# A minibinder against an NlpC/P60 domain

A tryptophan sits on a helix of the target, in a site that also offers alanines, branched hydrophobic side chains and several arginines. The target is an NlpC/P60 domain-containing protein from Streptosporangiaceae, possibly just one domain of it, and the binder is a 64-residue minibinder with three helices.

Target sequence: MRGTPYSWGGGGPDGPSFGIGRGAGTRGFDCSGLAEYAWSRAGARIGGDTSAQWNAGIHVPRSQIRPGDLIFFASNPANAATIHHVGIAIDATRMVHAPFTGSTVRVDTWAGTPSREREFIGVVRPK

Starting binder: MDYSHLGLDPRDMREAERIIERLSRGEGSSVLRQYRAAYVAALVAEDPELAREFQRRLIEEARQ

This is the structural model for those sequences.
């Protein structure tokens, strides 16, 4: 199985790390830790959790997604406080993300996937 | 991190790293930064075709 492991609470600006709780035994990334690492390597400080990252750049319309943009998912898309997941766009429909405990960082298609479409709340382009 | 196991061209990897150094100093366009972030994501996903694609885009954009 390819890809860096998911680790709850893992990752940061310098790369993968041991997480917390279920992630304590695994060196890897959670969703926001991956985003933080990728953008630190690109010269931006976006913060270590989804709340900080939601506010780390400009909000762009879905039709203007470019590679590198951050794609956010919320349990209630009308309420940014419910954001629970972030991915890194590679095109208009796909993202690289750290999905959940037991998985690895991978490409998934979110556009057209019912559960992801239901939870999509917006796009941030880090500055 | 060491991604040499992915089979990327070593000269392209070095050129991509030189571009990264410019971005770390705050230089480079918004597009270069976006391609760099996508490239790093592809490396972490261990997806060599995706990594080659964004490596190529990064190098081509930096030449303009």
């Amino acid at each position: 199985m390819r890809g860096t492991p998911y680790s709850w609470g893992g990752g940061g600006p310098d790369g993968p790390s041991f997480g917390i709780g279920r992630g304590a035994g695994t060196r890897g990334f959670d969703c926001s830790g991956l985003a933080e690492y990728a953008w630190s390597r690109a010269g931006a400080r976006i913060g270590g959790d989804t709340s900080a990252q939601w506010n780390a750049g400009i909000h762009v319309p879905r039709s203007q997604i470019r590679p590198g943009d951050l794609i956010f998912f919320a349990s209630n898309p009308a309420n940014a406080a419910t954001i629970h997941h972030v991915g890194i766009a590679i095109d208009a429909t796909r993202m690289v993300h750290a999905p959940f405990t037991g998985s690895t960082v991978r490409v998934d298609t979110w556009a057209g996937t019912p559960s992801r479409e239901r939870e999509f709340i917006g796009v941030v382009r880090p500055k | 991190m060491d991604y040499s196991h992915l089979g990327l061209d070593p000269r392209d990897m070095r050129e991509a790293e030189r571009i990264i150094e410019r971005l770390s100093r705050g230089e480079g366009s918004s597009v270069l930064r976006q391609y760099r972030a996508a490239y790093v994501a592809a490396l972490v996903a261990e997806d060599p075709e995706l990594a080659r694609e964004f490596q190529r885009r990064l190098i081509e954009e930096a030449r303009q």

Every structure and binding outcome here is predicted by computation, not measured. Each variant is made from the best design so far, the incumbent, and compared with it. Mutations always refer to the binder.

## Helix 2 and the middle of the site

Is a variant with Ala37→Tyr, Glu46→Ala and Phe54→Tyr predicted to bind better or worse than the starting design? Binder Ala37, in helix 2, rests against target Ala38 and the tryptophan, Trp39. Binder Glu46, in a loop, hydrogen-bonds to the backbone of target Gly3, and binder Phe54, in helix 3, meets target Pro67 and Ile90.

Far worse, by prediction. The variant cannot be placed reliably on the target, so no contacts show which mutation is responsible.

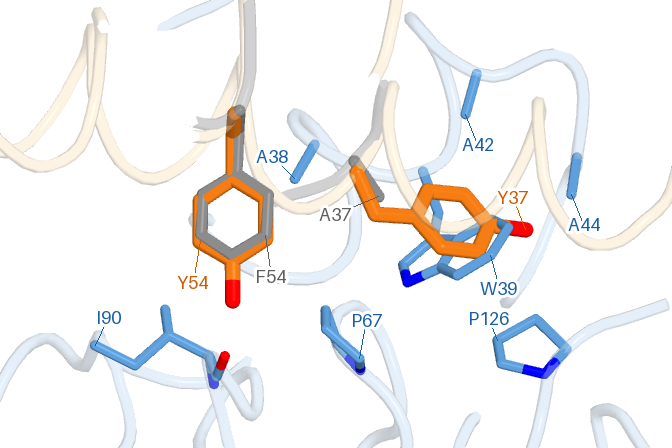
Ala37→Tyr and Phe54→Tyr are overlaid on the earlier pose, with old side chains gray, new ones orange and target residues, including Trp39, Pro67 and Ile90, blue. Throughout, dashed lines are the polar contacts of just the one model drawn; the text goes by what most predictions agree on, which may be fewer bonds.

Does Ala38→His improve computed binding, or is it a liability? The binder's Ala38, in helix 2, only grazes target Pro67, Gly68 and Ala89.

It is a severe predicted liability, and no dependable complex emerges. An alanine with little contact may still occupy a gap too narrow for a ring.

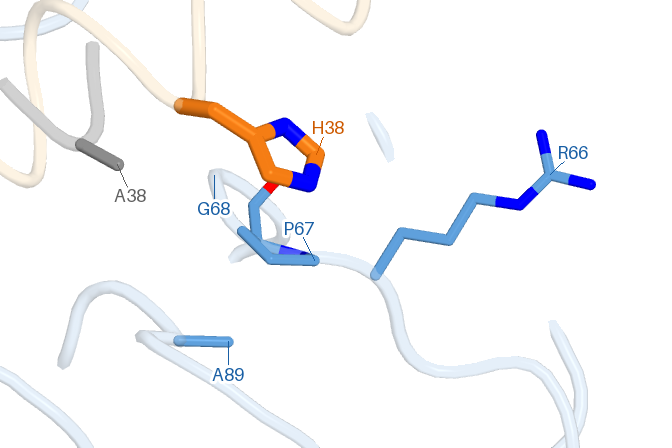
Ala38→His is shown with target Arg66, Pro67, Gly68 and Ala89.

What happens to modelled binding with Ala41→Tyr? Binder Ala41 points from helix 2 toward target Ile88 and Val96.

Predicted binding gets much weaker. The tyrosine keeps those partners, reaches target Leu34, Ala35 and Ala38, and hydrogen-bonds to the backbone of that Ala35. Elsewhere, binder Glu17 loses its salt bridge to target Arg41, and the binder's loop loses contacts with target Arg2 and Gly3. The ring probably wins its local contacts by shifting the whole binder.

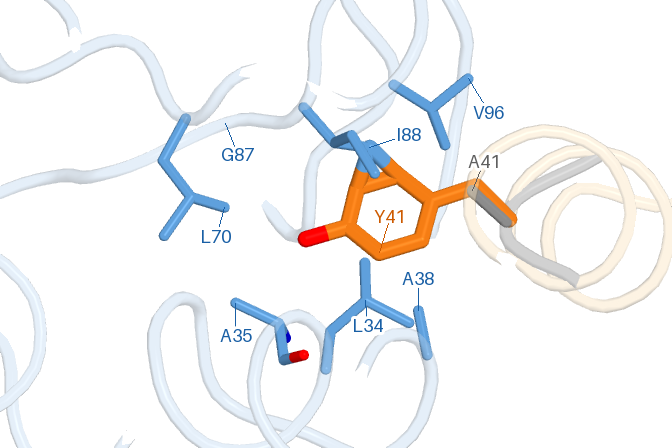
Ala41→Tyr appears among target Leu34, Ala35, Ala38, Ile88 and Val96.

Is Ala37→Tyr alone better or worse than the incumbent? The original methyl group lies against target Ala38 and Trp39.

Worse: computed binding drops sharply. The ring adds target Ala42, Gly68 and Pro126, but binder Gln34 parts from target Trp39 and binder Tyr35 from target Pro67. Its bulk seems to pry the neighbouring turn away, and could by itself account for the first variant's result.

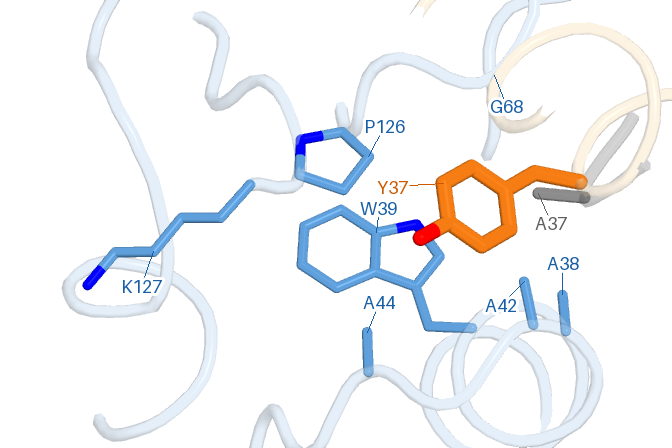
Ala37→Tyr is drawn beside target Ala38, Trp39, Ala42, Gly68 and Pro126.

Do Val31→Leu, Ala37→Gln and Arg57→His together help or hinder? Binder Val31 in helix 2 brushes target Arg66, and binder Arg57 in helix 3 brushes target Pro67. The alanine sits against target Ala38 and Trp39.

They are predicted to hinder greatly, leaving no trustworthy binding arrangement. A polar amide may suit the alanine's nonpolar surroundings poorly, although its effect is not isolated.

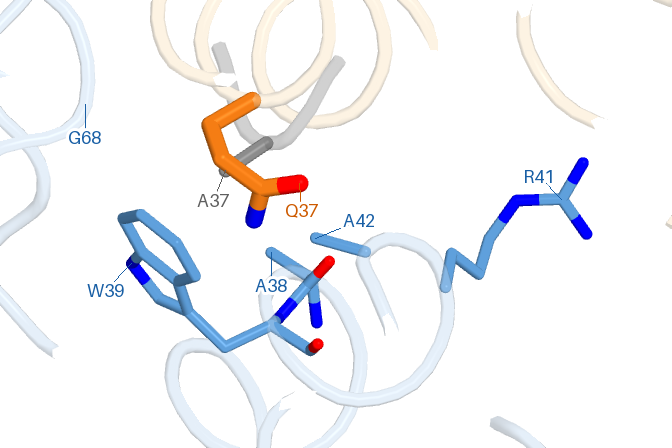
Ala37→Gln is shown near target Ala38, Trp39, Arg41 and Ala42.

What follows from Arg33→Tyr, Ala41→Val and Ala45→Ser, all in helix 2? Binder Arg33 leans on target Trp39 and hydrogen-bonds to the target backbone at Ala42 and Lys127. Binder Ala41 touches target Ile88 and Val96, and binder Ala45 touches target Val105.

Modelled binding becomes far weaker. The tyrosine and serine make only glancing contact, while the valine adds target Leu34. Binder Met1 gains target Tyr37, but the salt bridge to target Arg41 disappears. Lost hydrogen bonds and crowding may both contribute.

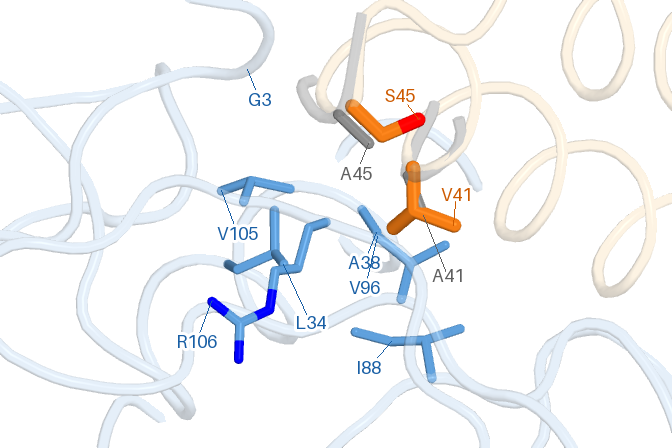
Ala45→Ser and Ala41→Val appear with target Leu34, Ile88, Val96 and Val105.

Are Ser30→Thr, Val40→Lys and Ala41→Lys expected to make a better or worse binder? Along helix 2, the serine hydrogen-bonds to target Arg66, the valine contacts target Tyr37, Ala38 and Arg41, and the alanine faces target Ile88 and Val96.

A much worse one, according to the prediction, with no settled placement. Burying lysines against hydrophobic groups near an arginine is probably costly, though no single mutation can be blamed.

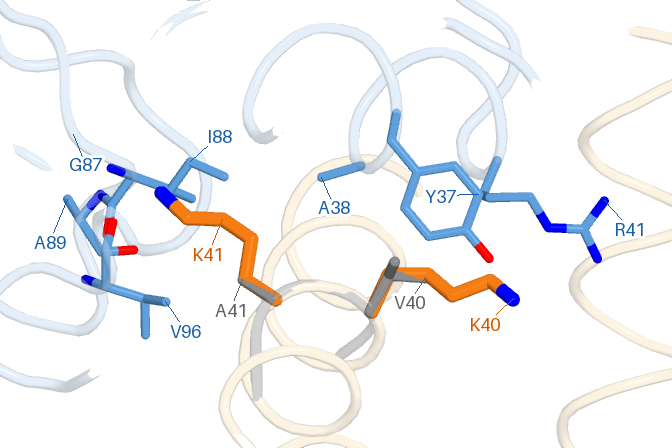
Val40→Lys and Ala41→Lys are overlaid on the earlier pose beside target Tyr37, Arg41, Ile88 and Val96.

Is Ala37→Glu an improvement or a liability? This puts a charge where a methyl group meets target Ala38 and Trp39.

It is a major liability in the model, which finds no convincing complex. The carboxylate would likely shed water without gaining a partner, despite the arginines elsewhere in the site.

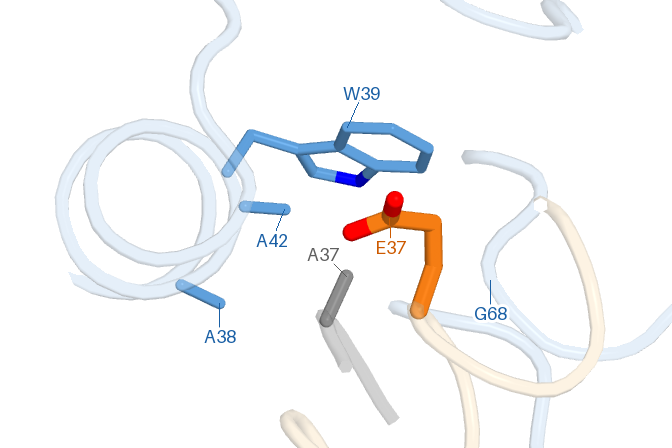
Ala37→Glu is drawn with target Ala38, Trp39, Ala42 and Gly68.

## Around target Trp39 and Pro67

What does Gln34→His do to computed binding? Binder Gln34, in helix 2, contacts target Trp39, Arg66 and Arg125, and hydrogen-bonds to target Arg66, Asp69 and the Pro67 backbone.

Very little: predicted binding is roughly unchanged, and the incumbent stays. Histidine loses the backbone bond but retains those to target Arg66 and Asp69, so its ring nitrogens plausibly stand in for the amide.

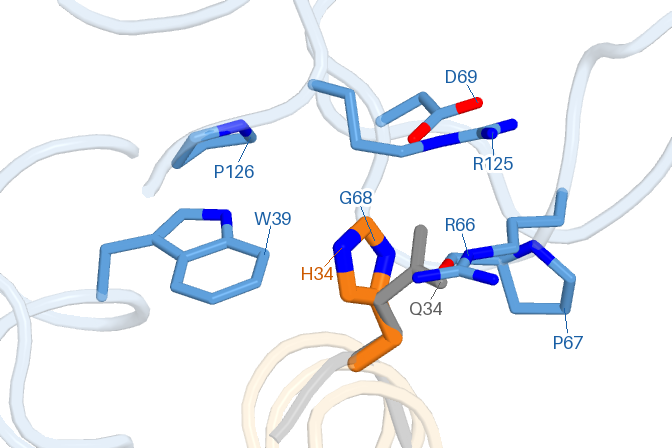
Gln34→His is shown among target Trp39, Arg66, Pro67, Asp69 and Arg125.

Is the Ala37→Ile variant predicted to bind better or worse? Again, the alanine's partners are target Ala38 and Trp39.

Neither; it is expected to bind about equally and is not kept. Isoleucine adds target Ala42 and Gly68, while binder Gln34 and Tyr35 lose the same contacts as with Ala37→Tyr. Those losses alone therefore cannot explain the tyrosine's result. The position seems to accept moderate aliphatic bulk, but neither a large ring nor a carboxylate.

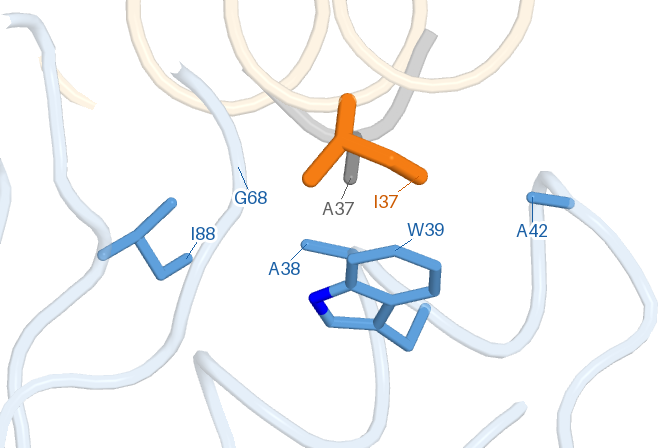
Ala37→Ile appears beside target Ala38, Trp39, Ala42 and Gly68.

Do Met1→Trp, Arg33→Ile and Leu50→Phe improve modelled binding or impair it? The binder's terminal Met1 touches target Pro16, and its Leu50, in helix 3, touches target Ile90. Binder Arg33 lies along target Trp39 and bonds to the target backbone.

They impair predicted binding heavily. Tryptophan keeps target Pro16 and phenylalanine adds target Arg94 and Val107, but isoleucine cannot supply the arginine's hydrogen bonds. Binder Val44 also loses a bond to target Thr4, and binder Glu17 its salt bridge. Both variants lacking binder Arg33 fare poorly, which suggests a role for it without isolating one.

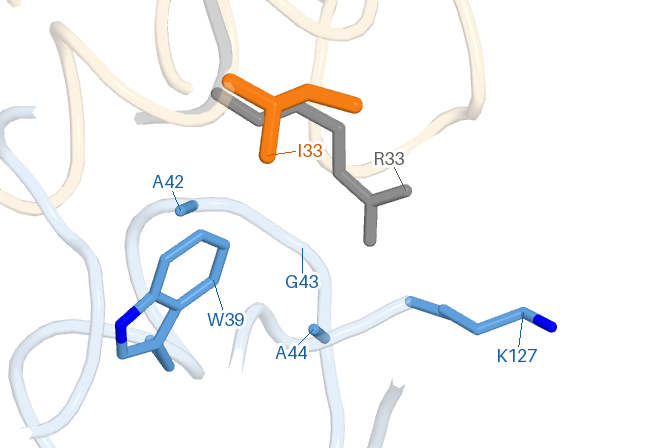
Arg33→Ile is drawn with target Trp39, Ala42 and Lys127.

What happens if we go with Tyr35→Gly? This helix 2 tyrosine rests on target Pro67.

Computed binding hardly moves, and the tyrosine stays. Glycine makes no lasting contact, and binder Arg36 slips off target Arg41. Apparently the ring contributes little, despite its size.

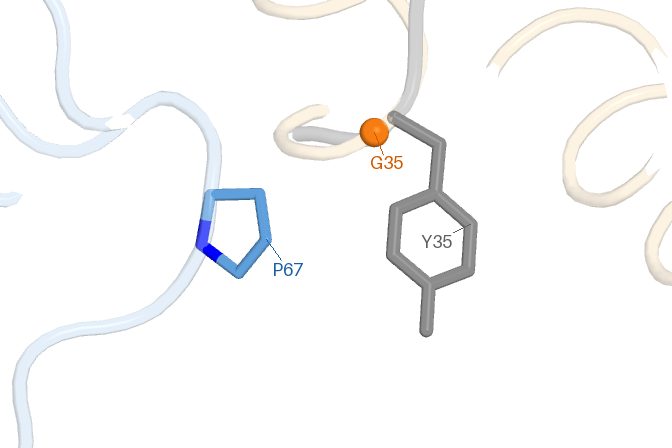
Tyr35→Gly is shown next to target Pro67.

## The arginines and N-terminal loop of the target

Is the Ser24→Glu variant better or worse than the incumbent? Binder Ser24, in helix 1, has no persistent contact with the target.

Better: predicted binding improves, and this becomes the incumbent. The glutamate has no steady partner either. Binder Arg36 gains a hydrogen bond to the backbone of target Arg41, while binder Glu17 loses its salt bridge to that residue. These contacts do not explain the gain, though longer-range attraction to target Arg41 might.

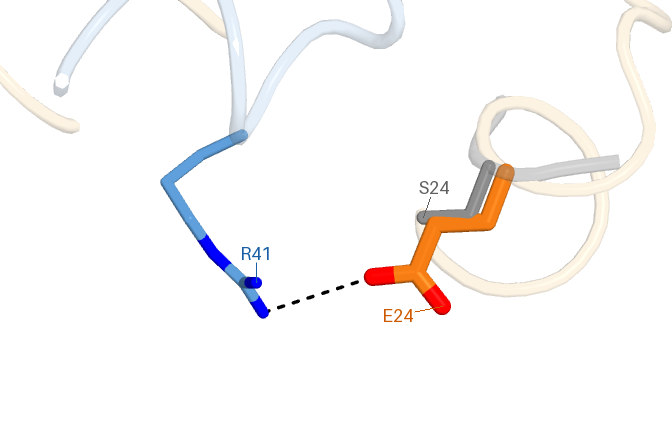
Ser24→Glu is shown with target Arg41.

Does Glu46→Gln help, or is it a liability? In the incumbent, this loop glutamate hydrogen-bonds through its backbone to target Arg2, and both touches target Gly3 and bonds to its backbone.

Neither; it is neutral in the prediction and is not adopted. Glutamine still touches target Gly3 but loses both bonds, while binder Arg33 gains one to the backbone of target Gly43. Negative charge seems dispensable here.

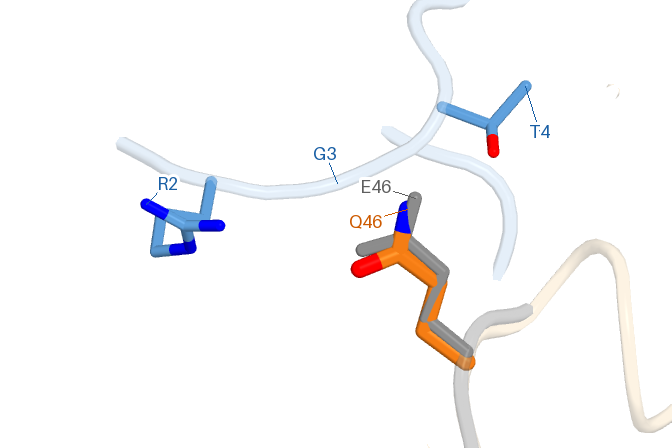
Glu46→Gln appears beside target Arg2, Gly3 and Thr4.

How is binding expected to respond to Gln34→Arg? The glutamine lies against target Trp39, Arg66 and Arg125, with hydrogen bonds to target Arg66, Pro67 and Asp69.

Modelled binding stays about level, so the incumbent stands. Arginine keeps contact with target Trp39 and Arg125, but forfeits the hydrogen bonds and brings like charge near the latter. Together with the histidine variant, this suggests that covering the surface matters more here than particular bonds.

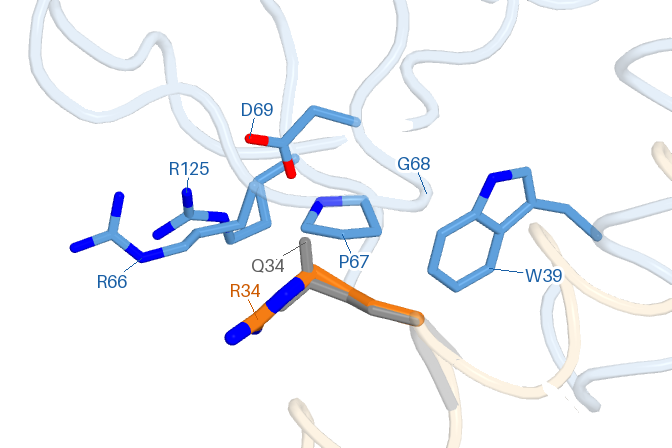
Gln34→Arg is drawn among target Trp39, Arg66, Asp69 and Arg125.

Is a variant with Arg36→Ala, Glu46→Arg and Pro48→Glu expected to bind better or worse? Binder Arg36, in helix 2, contacts target Arg41 and Ala42 and bonds to the former's backbone, placing two positive charges close together. Binder Glu46 bonds to target Arg2 and Gly3, and binder Pro48, in helix 3, skims target Arg2.

Far better, by prediction, and all three mutations enter the incumbent. The alanine keeps target Ala42, the new arginine lies against target Arg2 and Gly3, and the new glutamate only skims target Arg2. Helix 1 now engages: binder Glu17 regains its salt bridge to target Arg41, binder Ile20 meets that same arginine, and binder Leu23 meets target Ala42. Removing a bulky, repelling side chain plausibly lets helix 1 approach, but no variant separates the three mutations.

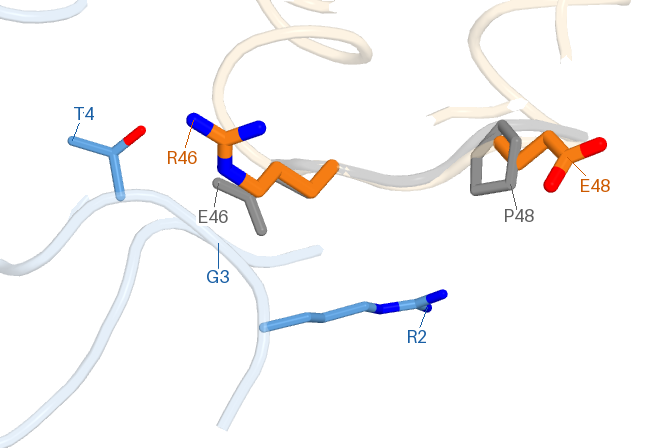
Glu46→Arg and Pro48→Glu are shown with target Arg2, Gly3 and Thr4.

Is Met1→Leu an asset or a liability? The incumbent's first residue touches target Thr4 and Pro16.

Neither; expected binding is much the same, and methionine stays. Leucine keeps target Pro16 and trades target Thr4 for Tyr37, probably an even exchange of nonpolar contact.

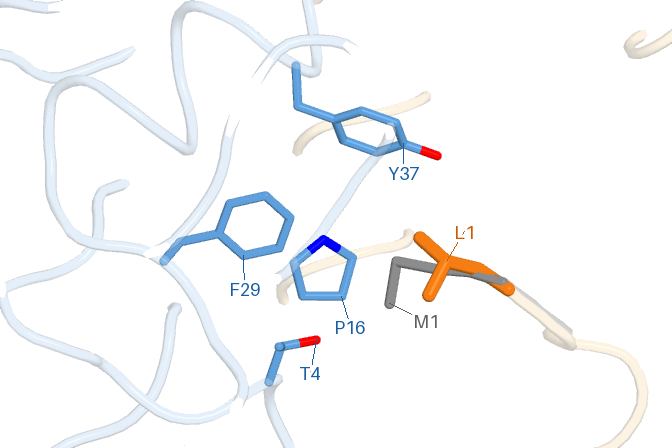
Met1→Leu appears near target Thr4, Pro16, Phe29 and Tyr37.

## The whole interface

The best design of the series carries Ser24→Glu, Arg36→Ala, Glu46→Arg and Pro48→Glu. It is predicted to bind far better than the start, with a confidently modelled interface in which binder Glu24 also forms a salt bridge with target Arg41.

Final binder: MDYSHLGLDPRDMREAERIIERLERGEGSSVLRQYAAAYVAALVARDEELAREFQRRLIEEARQ

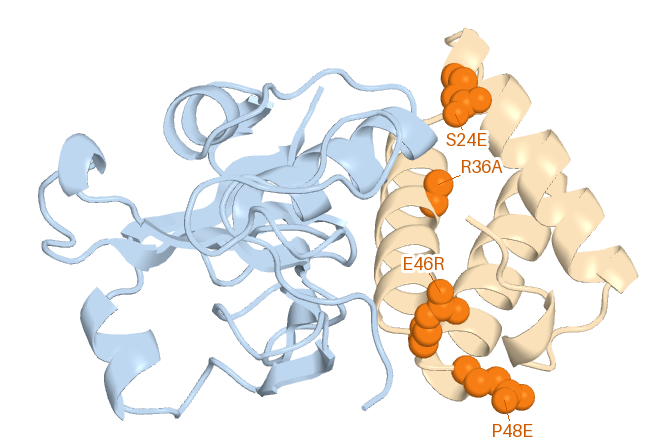
The final complex is shown with the target pale blue, the binder pale orange and the side chains that differ from the start as orange spheres.

The predictions favor a closely fitting, nonpolar face on helix 2: alanine at binder positions 38 and 41, and alanine or isoleucine at 37. Binder Val40 and Val44 extend that face, with Val44 nestling among target Phe29, Leu34, Tyr37 and Val105 and bonding through its backbone to target Thr4. Binder Leu50 and Phe54 cover target Ile90, binder Arg33 lies on target Trp39, and binder Asp47 pairs with target Arg2. The roles of these supporting residues rest on modelled contacts, since none is mutated alone.

Around target Arg41, the predictions favor acidic residues at binder positions 17 and 24, hydrophobic ones at 20 and 23, and probably a small, uncharged one at 36. Binder positions 1, 34, 35 and 46 are more forgiving. What the predictions disfavor is a ring at binder position 37, 38 or 41, or a charge on the nonpolar face. Against this target, a side chain that adds contacts of its own can still spoil the fit of the helix that carries it.